Side-chain changes in a nanobody against sperm whale galectin

The target was a galectin from Physeter macrocephalus: MAPSYSVPYTTPLPEGFEVGTVLRIRGVVNQEADRFHVNLMCSDETDSEIVLHFNPRLAESTVVINTMECGAWGSEERVLGGAFHRGQPFDLPTIAMHECFKVVVGDSESHEFIYRLPPKRARCLEVGGDVKLDLVKIF

The starting nanobody, numbered sequentially along its chain, was: EVQLVESGGGLVQTGGSLRLSCTASGSITILFAMGWYRQVPGTQYELVAGINSKGKTRYEDSVKGRFTISRDNAKNTLYLQMNSLKPEDTGMYYCAGAESRDDYQSWGQGTQVTVSS

Structure prediction before any mutation:
Amino acid sequence: MAPSYSVPYTTPLPEGFEVGTVLRIRGVVNQEADRFHVNLMCSDETDSEIVLHFNPRLAESTVVINTMECGAWGSEERVLGGAFHRGQPFDLPTIAMHECFKVVVGDSESHEFIYRLPPKRARCLEVGGDVKLDLVKIF
Amino acid sequence: EVQLVESGGGLVQTGGSLRLSCTASGSITILFAMGWYRQVPGTQYELVAGINSKGKTRYEDSVKGRFTISRDNAKNTLYLQMNSLKPEDTGMYYCAGAESRDDYQSWGQGTQVTVSS
Repeated sequence: MAPSYSVPYTTPLPEGFEVGTVLRIRGVVNQEADRFHVNLMCSDETDSEIVLHFNPRLAESTVVINTMECGAWGSEERVLGGAFHRGQPFDLPTIAMHECFKVVVGDSESHEFIYRLPPKRARCLEVGGDVKLDLVKIF
Repeated sequence: EVQLVESGGGLVQTGGSLRLSCTASGSITILFAMGWYRQVPGTQYELVAGINSKGKTRYEDSVKGRFTISRDNAKNTLYLQMNSLKPEDTGMYYCAGAESRDDYQSWGQGTQVTVSS
């Protein structure tokens, strides 16, 4: 039986997100998608801090990347959303580097998101919004 | 969804003080995250101050030491005490809160703060 990735999808990361860790997400953007998100969170609690919020916004043709700290969204980093199209598949590797997350976006380009919170504090993965998931794998 | 209503803006001279209030139409305890944002003329929105459900706070660097955020869960109200106001603090101030971990926030209508020289 293939694994089921019912959205919203949540899974624990009991050892955190160490340097060299790769999170790979594959899925399909919904036909009438507004946005979806991938969150690396400190806990599964509703008010958890978010170490990495990766938020493709189909309506804006943009990916918004941010953190949530102490009850507030931080400063947005915006990249072109060229890898994400309504009704189409995507492949989204995220790599924990020494000083940043390296996220592959668009046409083989990558974006380096400088850590604002230690990646090892990422204890829970969540994927939500207008997306179907085919694979979630952590190396 | 929670409705948020700001009040307390106005015109004040440099060095003056204002206290902004943001009252929720329902229980504020369903909001895990709340903050004040501002939009100054010719700029994008910026976070001013945030507070989580346990009372831990965060401030934008330019307001640290001058502004204090607080919340009163019994009154479903978020406050921003603004002291030592400067002309660059002029802008429309909004409160916002989140019920979930997506990037959809409930926003108030805004309250104008104008600081004269």

Nothing here was measured: the structures are predictions, and each effect on binding is a computational judgment of the modelled interface.

The D102L substitution in the nanobody's CDR3 was predicted to be roughly neutral for affinity. The aspartate had only grazed the target's H37, whereas the leucine packed against it. That extra contact apparently counted for little, and the starting design remained the running best.

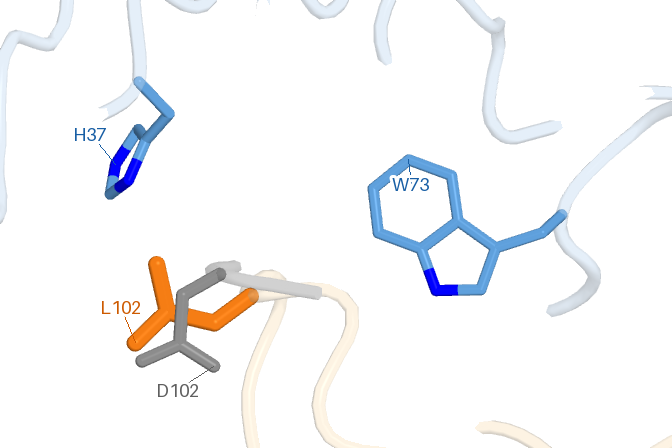
Close-up of D102L with target residues H37 and W73, showing the old side chain in gray, the new one in orange and the target's residues in blue. Here and below, any dashes link polar atoms that lie close in one sampled model; the text follows the consensus of the predictions, so the two can differ.

For N52L, in CDR2, the computed call was worse. The asparagine had sat at the edge of contact with C70 and G71 in a target loop, and with leucine there the nanobody could no longer be placed reliably on the target. A bulkier, nonpolar residue may fit poorly beside that loop, but there were no dependable new contacts to check this against. The change was dropped.

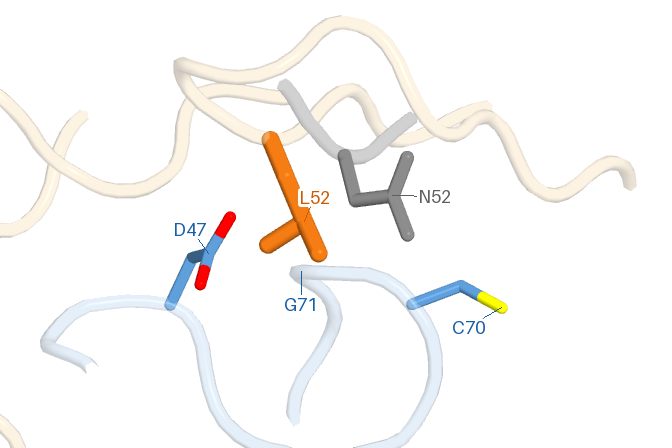
Close-up of N52L with target residues D47, C70 and G71.

Computed binding for K56W/Y104R was essentially unaltered. In CDR2, the lysine at 56 had rested on the target's C70, which the tryptophan hardly reached. In CDR3, Y104 had hydrogen-bonded to the target's D34 and R35 and packed against R35. Arginine kept that packing and formed a salt bridge with D34, but also put a positive charge next to R35. Elsewhere, the nanobody's K54 lost its salt bridge to the target's D47. Gains and losses may have cancelled, and neither change was kept.

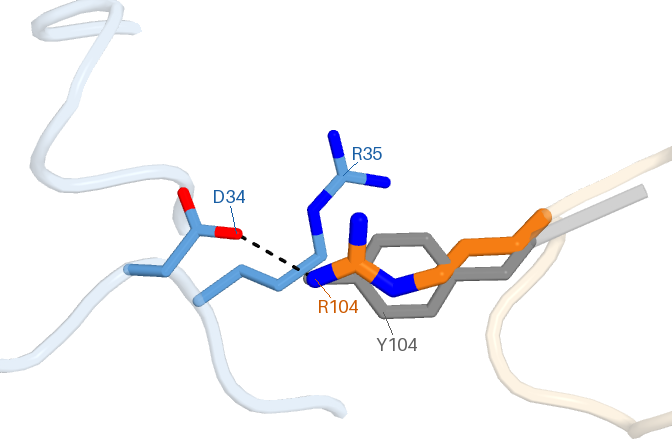
Close-up of Y104R with target residues D34 and R35.

The N52D/Y104F substitutions reduced predicted affinity, and the mutant had no reliable binding pose. One change placed a negative charge near a rather acidic part of the target, and the other removed the hydroxyl from a tyrosine that had been hydrogen-bonding to the target's D34 and R35. Either could have been responsible, and both were discarded.

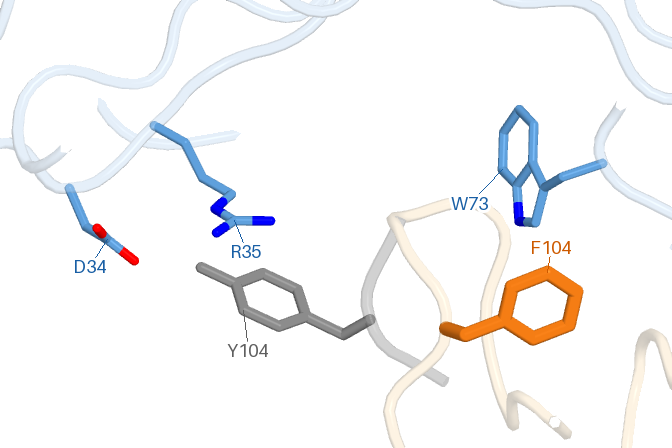
Close-up of Y104F with target residues D34, R35 and W73.

For N52H/Q105P, the computed call was worse, again with an uncertain placement. Histidine added bulk at position 52, while proline replaced a CDR3 glutamine that had lain against the target's W73. Proline also restricts the backbone and lacks an amide hydrogen, so it may have disturbed the loop, though the two effects could not be separated. The starting design stayed the running best.

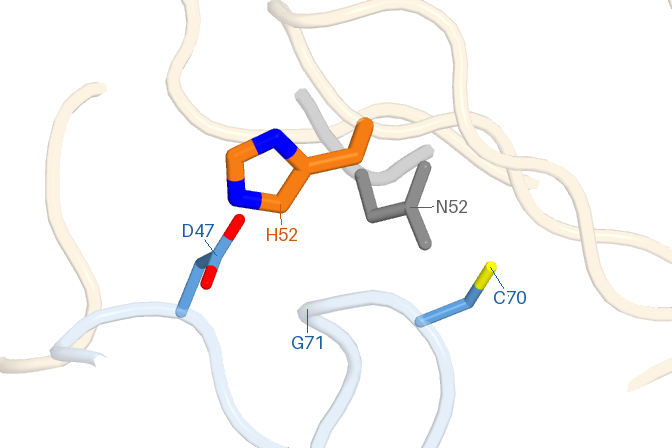
Close-up of N52H with target residues D47, C70 and G71.

Computed binding for M34I/D103Y was much tighter. Position 34, in CDR1, made the same main-chain hydrogen bond to the target's G71 with either residue. At 103, in CDR3, the aspartate had packed on the target's W73 and paired with its R57, but had also sat near the like charge of its E76. Tyrosine gave up the salt bridge and settled against the target's H53, V64, W73 and E76, hydrogen-bonding to N66 and E76 and, through its backbone, to R35.

The surrounding interface shifted too. The nanobody's framework L47 gained contacts with the target's G74 and S75, and its N52 gained a main-chain hydrogen bond to the target's C70. Contacts from the nanobody's A33, K54 and R101 to the target's G71, D47 and E45, respectively, were lost. Replacing a partly repelled charge with a well-packed, hydrogen-bonded ring seemed the likeliest explanation, although the changes came together and I34 may have contributed. Both were carried forward in the new running best.

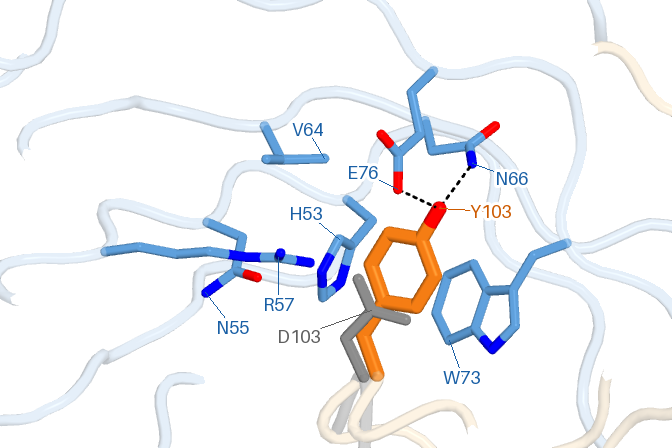
Close-up of D103Y with target residues H53, N55, R57, V64, N66, W73 and E76.

The F32L/Y103L substitutions greatly reduced predicted affinity. In CDR1, F32 had packed against the target's T46 and M68, while leucine touched T46 and D47 instead. Leucine at 103 held no consistent contact, so the tyrosine's whole network disappeared, and the nanobody's I51 and N52 lost their main-chain hydrogen bonds to the target's C70. A few contacts returned elsewhere, but the nanobody's D102 also came near the like charge of the target's E126. The smaller side chains probably could not stand in for one or both rings, and neither was kept.

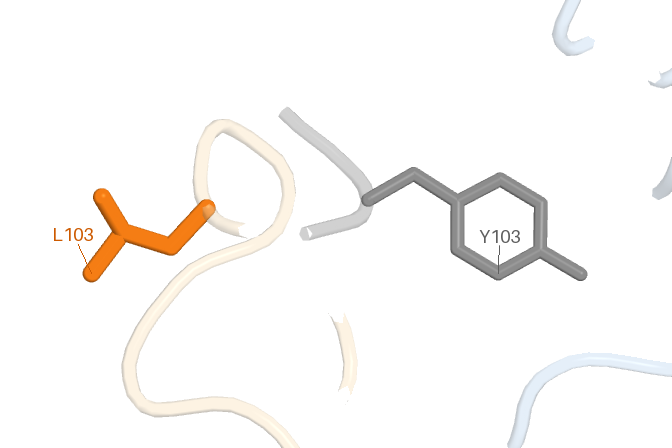
Close-up of Y103L, with the old binder laid onto the new pose.

For Y103F alone, the computed call was far worse. Phenylalanine differs from tyrosine only by the hydroxyl, yet it kept no stable contact with the target, and the nanobody's I51 again lost its bond to the target's C70. This suggested that the hydrogen bonds to the target's N66 and E76 were what held the ring in place, and that aromatic bulk alone was insufficient. Y103 was retained.

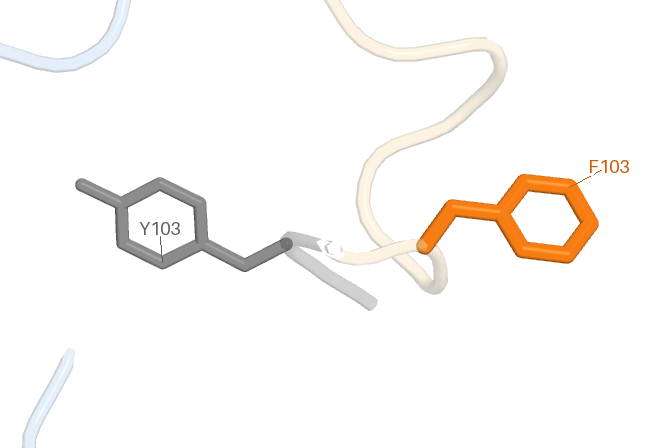
Close-up of Y103F, with the old binder superimposed on the new pose.

Computed binding for Q105M was tighter. Both residues lay against the target's W73, but methionine offers a flexible, nonpolar side chain whose sulfur generally sits well on an indole ring. Nearby, the nanobody's R101 gained a backbone hydrogen bond to the target's N39 and packing against its E126. A better match to the tryptophan may thus have helped seat CDR3 as a whole. M105 joined I34 and Y103 in the running best.

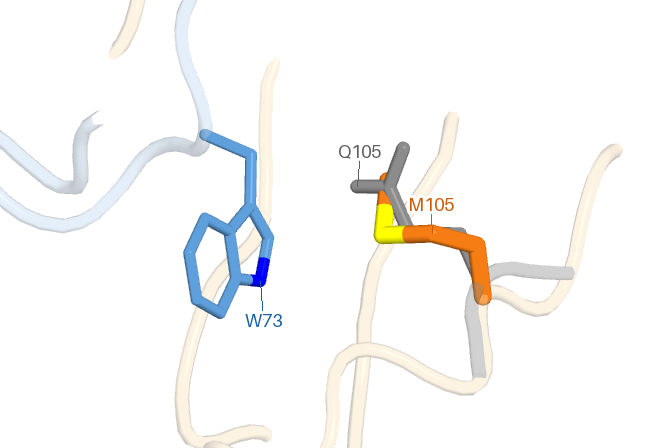
Close-up of Q105M with target residue W73.

The S100Y substitution, also in CDR3, sharply reduced predicted affinity. Serine and tyrosine each only brushed the target's W73, so the contacts did not explain the loss. The loop may need a small residue here to hold its shape, and the serine was kept.

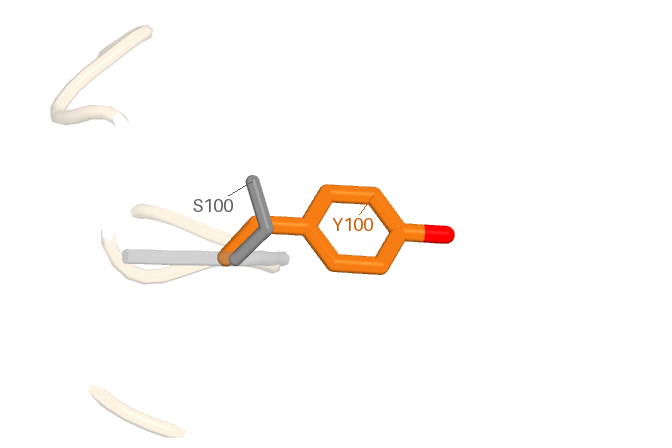
Close-up of S100Y in the nanobody.

For I34L/R58K, the computed call was far worse. Locally, little differed. Leucine kept the main-chain hydrogen bond to the target's G71, and lysine at 58, in CDR2, reproduced the arginine's packing on the target's E69 and C70 and its salt bridge to E69. The visible losses were at the nanobody's R101, which gave up its backbone bond to the target's N39 and its packing on E126. One or both changes may have subtly altered how the loops sat, but the contacts gave no fuller account of so large a drop. Both were discarded.

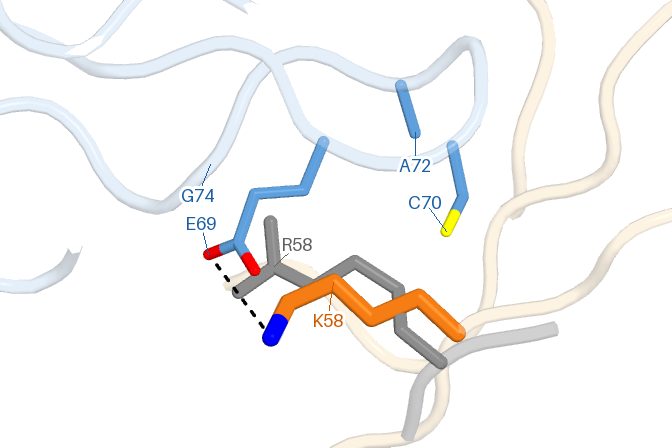
Close-up of R58K with target residues E69, C70, A72 and G74.

Computed binding for F32Y/A98S was much tighter. In the running best, F32 had packed against the target's T46, D47, M68 and W73. Tyrosine kept all of these, reached the target's I50 and hydrogen-bonded to the backbone of its S48. At 98, in CDR3, an alanine that scarcely met the target's W73 became a serine that hydrogen-bonded to it. The nanobody's A33 also came to rest on that tryptophan, while its R101 lost contact with the target's I50. Each change added a hydroxyl that apparently found a partner with little change of shape, and the credit could not be divided between them. Both entered the running best.

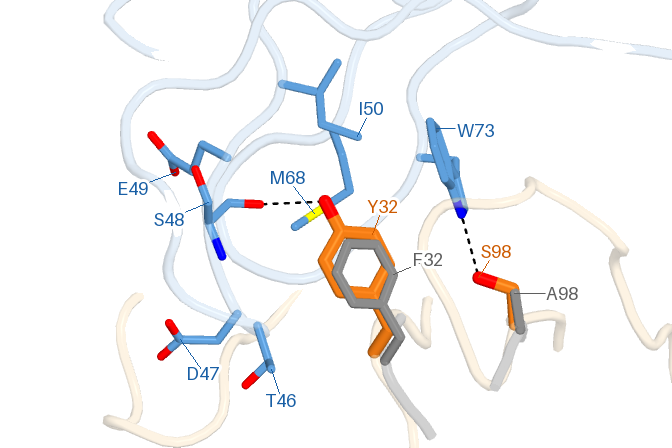
Close-up of F32Y/A98S with target residues T46, D47, S48, E49, I50, M68 and W73.

The Y32D substitution greatly reduced predicted affinity. The ring's broad packing and its bond to the target's S48 vanished, leaving an aspartate that just skimmed the target's T46 and G71. The nanobody's A33 and I51 also lost their contacts with the target's W73 and C70, and some regained contacts from its K54 and R101 did not compensate. A short, charged side chain was probably ill suited to a surface combining nonpolar residues with the target's acidic D47. Y32 was kept.

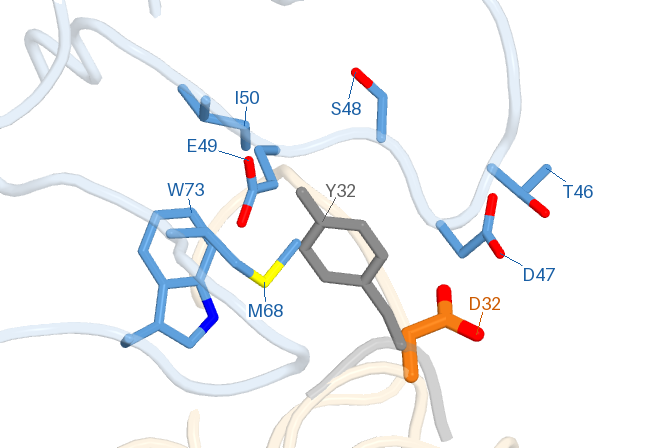
Close-up of Y32D with target residues T46, D47, S48, E49, I50, M68 and W73.

For N52D/R101F, the computed call was worse. Aspartate at 52 preserved the asparagine's packing and main-chain bond with the target's C70. Phenylalanine at 101, in CDR3, kept the backbone bond to the target's N39 and the packing on its M41 and E126, but could not form the salt bridge to E126. The nanobody's A33 also slipped off the target's W73. Removing a positive charge and adding a negative one could each be costly against this acidic surface, and neither change was carried forward.

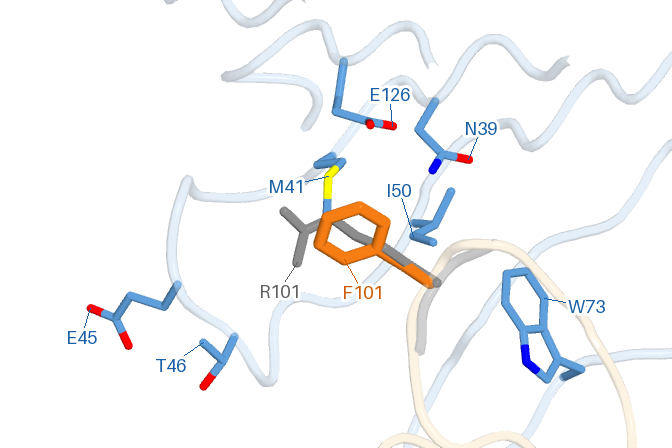
Close-up of R101F with target residues N39, M41, E45, T46, I50, W73 and E126.

Computed binding for S98A/R101H was much weaker. Returning to alanine removed the hydrogen bond to the target's W73. Histidine kept the contacts with the target's N39 and M41 and found the backbone of its T46, but no longer engaged E126. The nanobody's R58 gained a bond to the backbone of the target's A72, while its Y32 lost hold of the target's S48, I50 and W73. That last loss hinted that CDR3 helps position CDR1, though either change could have caused it. The running best stood.

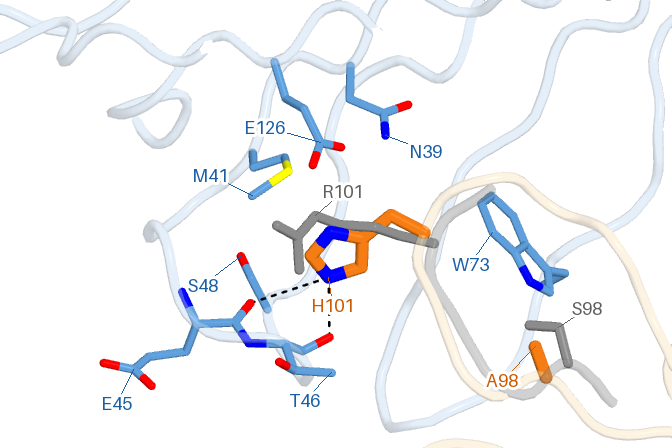
Close-up of S98A/R101H with target residues N39, M41, E45, T46, S48, W73 and E126.

The Y104G substitution reduced predicted affinity. The tyrosine had hydrogen-bonded to the target's D34 and lain along its R35, whereas glycine made no lasting contact. Losing those interactions probably explained the result, perhaps together with a floppier CDR3, and Y104 stayed.

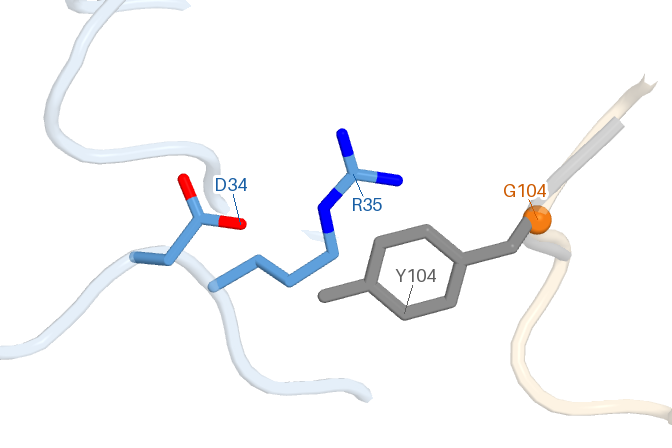
Close-up of Y104G with target residues D34 and R35.

For R58N/Y104Q, the computed call was worse. Asparagine at 58 still touched the target's C70 but lost both the packing and the salt bridge with its E69. Glutamine at 104 made no bond to the target's D34 and only glanced off R35. Both replacements were polar but shorter, and seemingly could not reach the old partners. Their separate costs were unknown, and both were dropped.

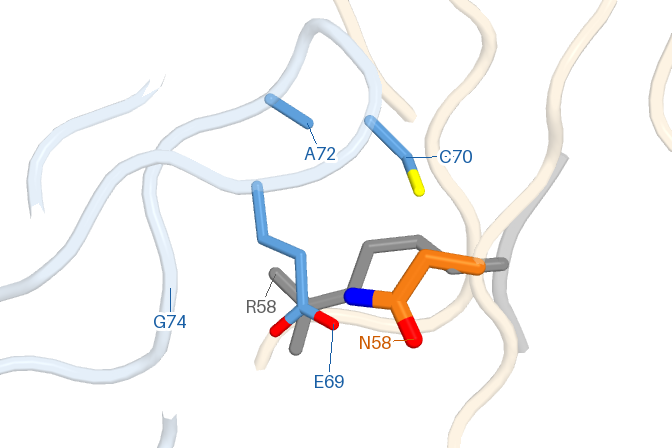
Close-up of R58N with target residues E69, C70, A72 and G74.

Computed binding for N52S was about unchanged. Serine made the same packing and main-chain hydrogen bond with the target's C70 as asparagine had, and the nanobody's K54 regained its salt bridge to the target's D47 without evident benefit. Because the bond at 52 ran through the backbone, another small, neutral side chain could apparently serve. The running best kept N52.

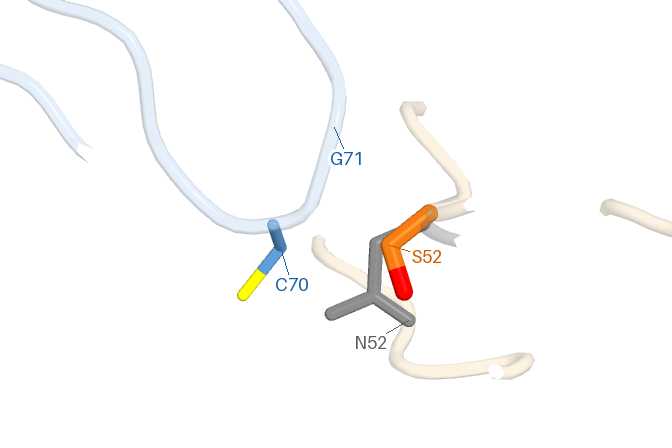
Close-up of N52S with target residues C70 and G71.

The best design overall carried F32Y/M34I/A98S/D103Y/Q105M. Its interface was modelled with confidence, and it was predicted to bind far better than the starting nanobody. Its sequence was: EVQLVESGGGLVQTGGSLRLSCTASGSITILYAIGWYRQVPGTQYELVAGINSKGKTRYEDSVKGRFTISRDNAKNTLYLQMNSLKPEDTGMYYCAGSESRDYYMSWGQGTQVTVSS

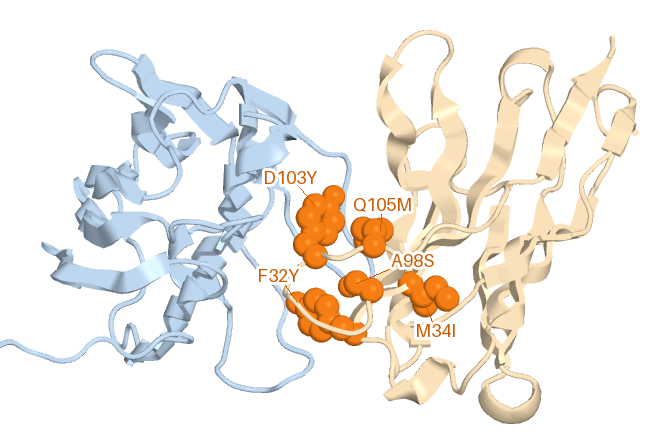
The whole final complex, with the target in pale blue, the nanobody in pale orange and the side chains that differ from the start as orange spheres.

Taken together, the predictions favored a binder that surrounded the target's W73 and paired close packing with well-placed hydroxyls. The clearest preference was for tyrosine at 103, packed among the target's H53, V64 and W73 and bonded to its N66 and E76, where even phenylalanine was no substitute. Tyrosine at 32 and serine at 98 were favored as a pair, bonding to the target's S48 backbone and W73, and methionine was preferred to glutamine at 105. Around this core, the best design kept arginines at 58 and 101 facing the target's E69 and E126, and tyrosine at 104 against its D34 and R35, although the arginines were only ever replaced alongside other changes. The nanobody's I34, I51 and N52 held the target's C70 and G71 through the main chain, with asparagine or serine serving about equally at 52.

The predictions argued against aspartate at 32, a larger nonpolar residue at 52, a bulky ring at 100 and removing the side chain at 104. They also advised caution with swaps that look conservative, such as I34L/R58K. Extra packing at 102 and the salt bridge from the nanobody's K54 to the target's D47 brought no evident gain in predicted binding.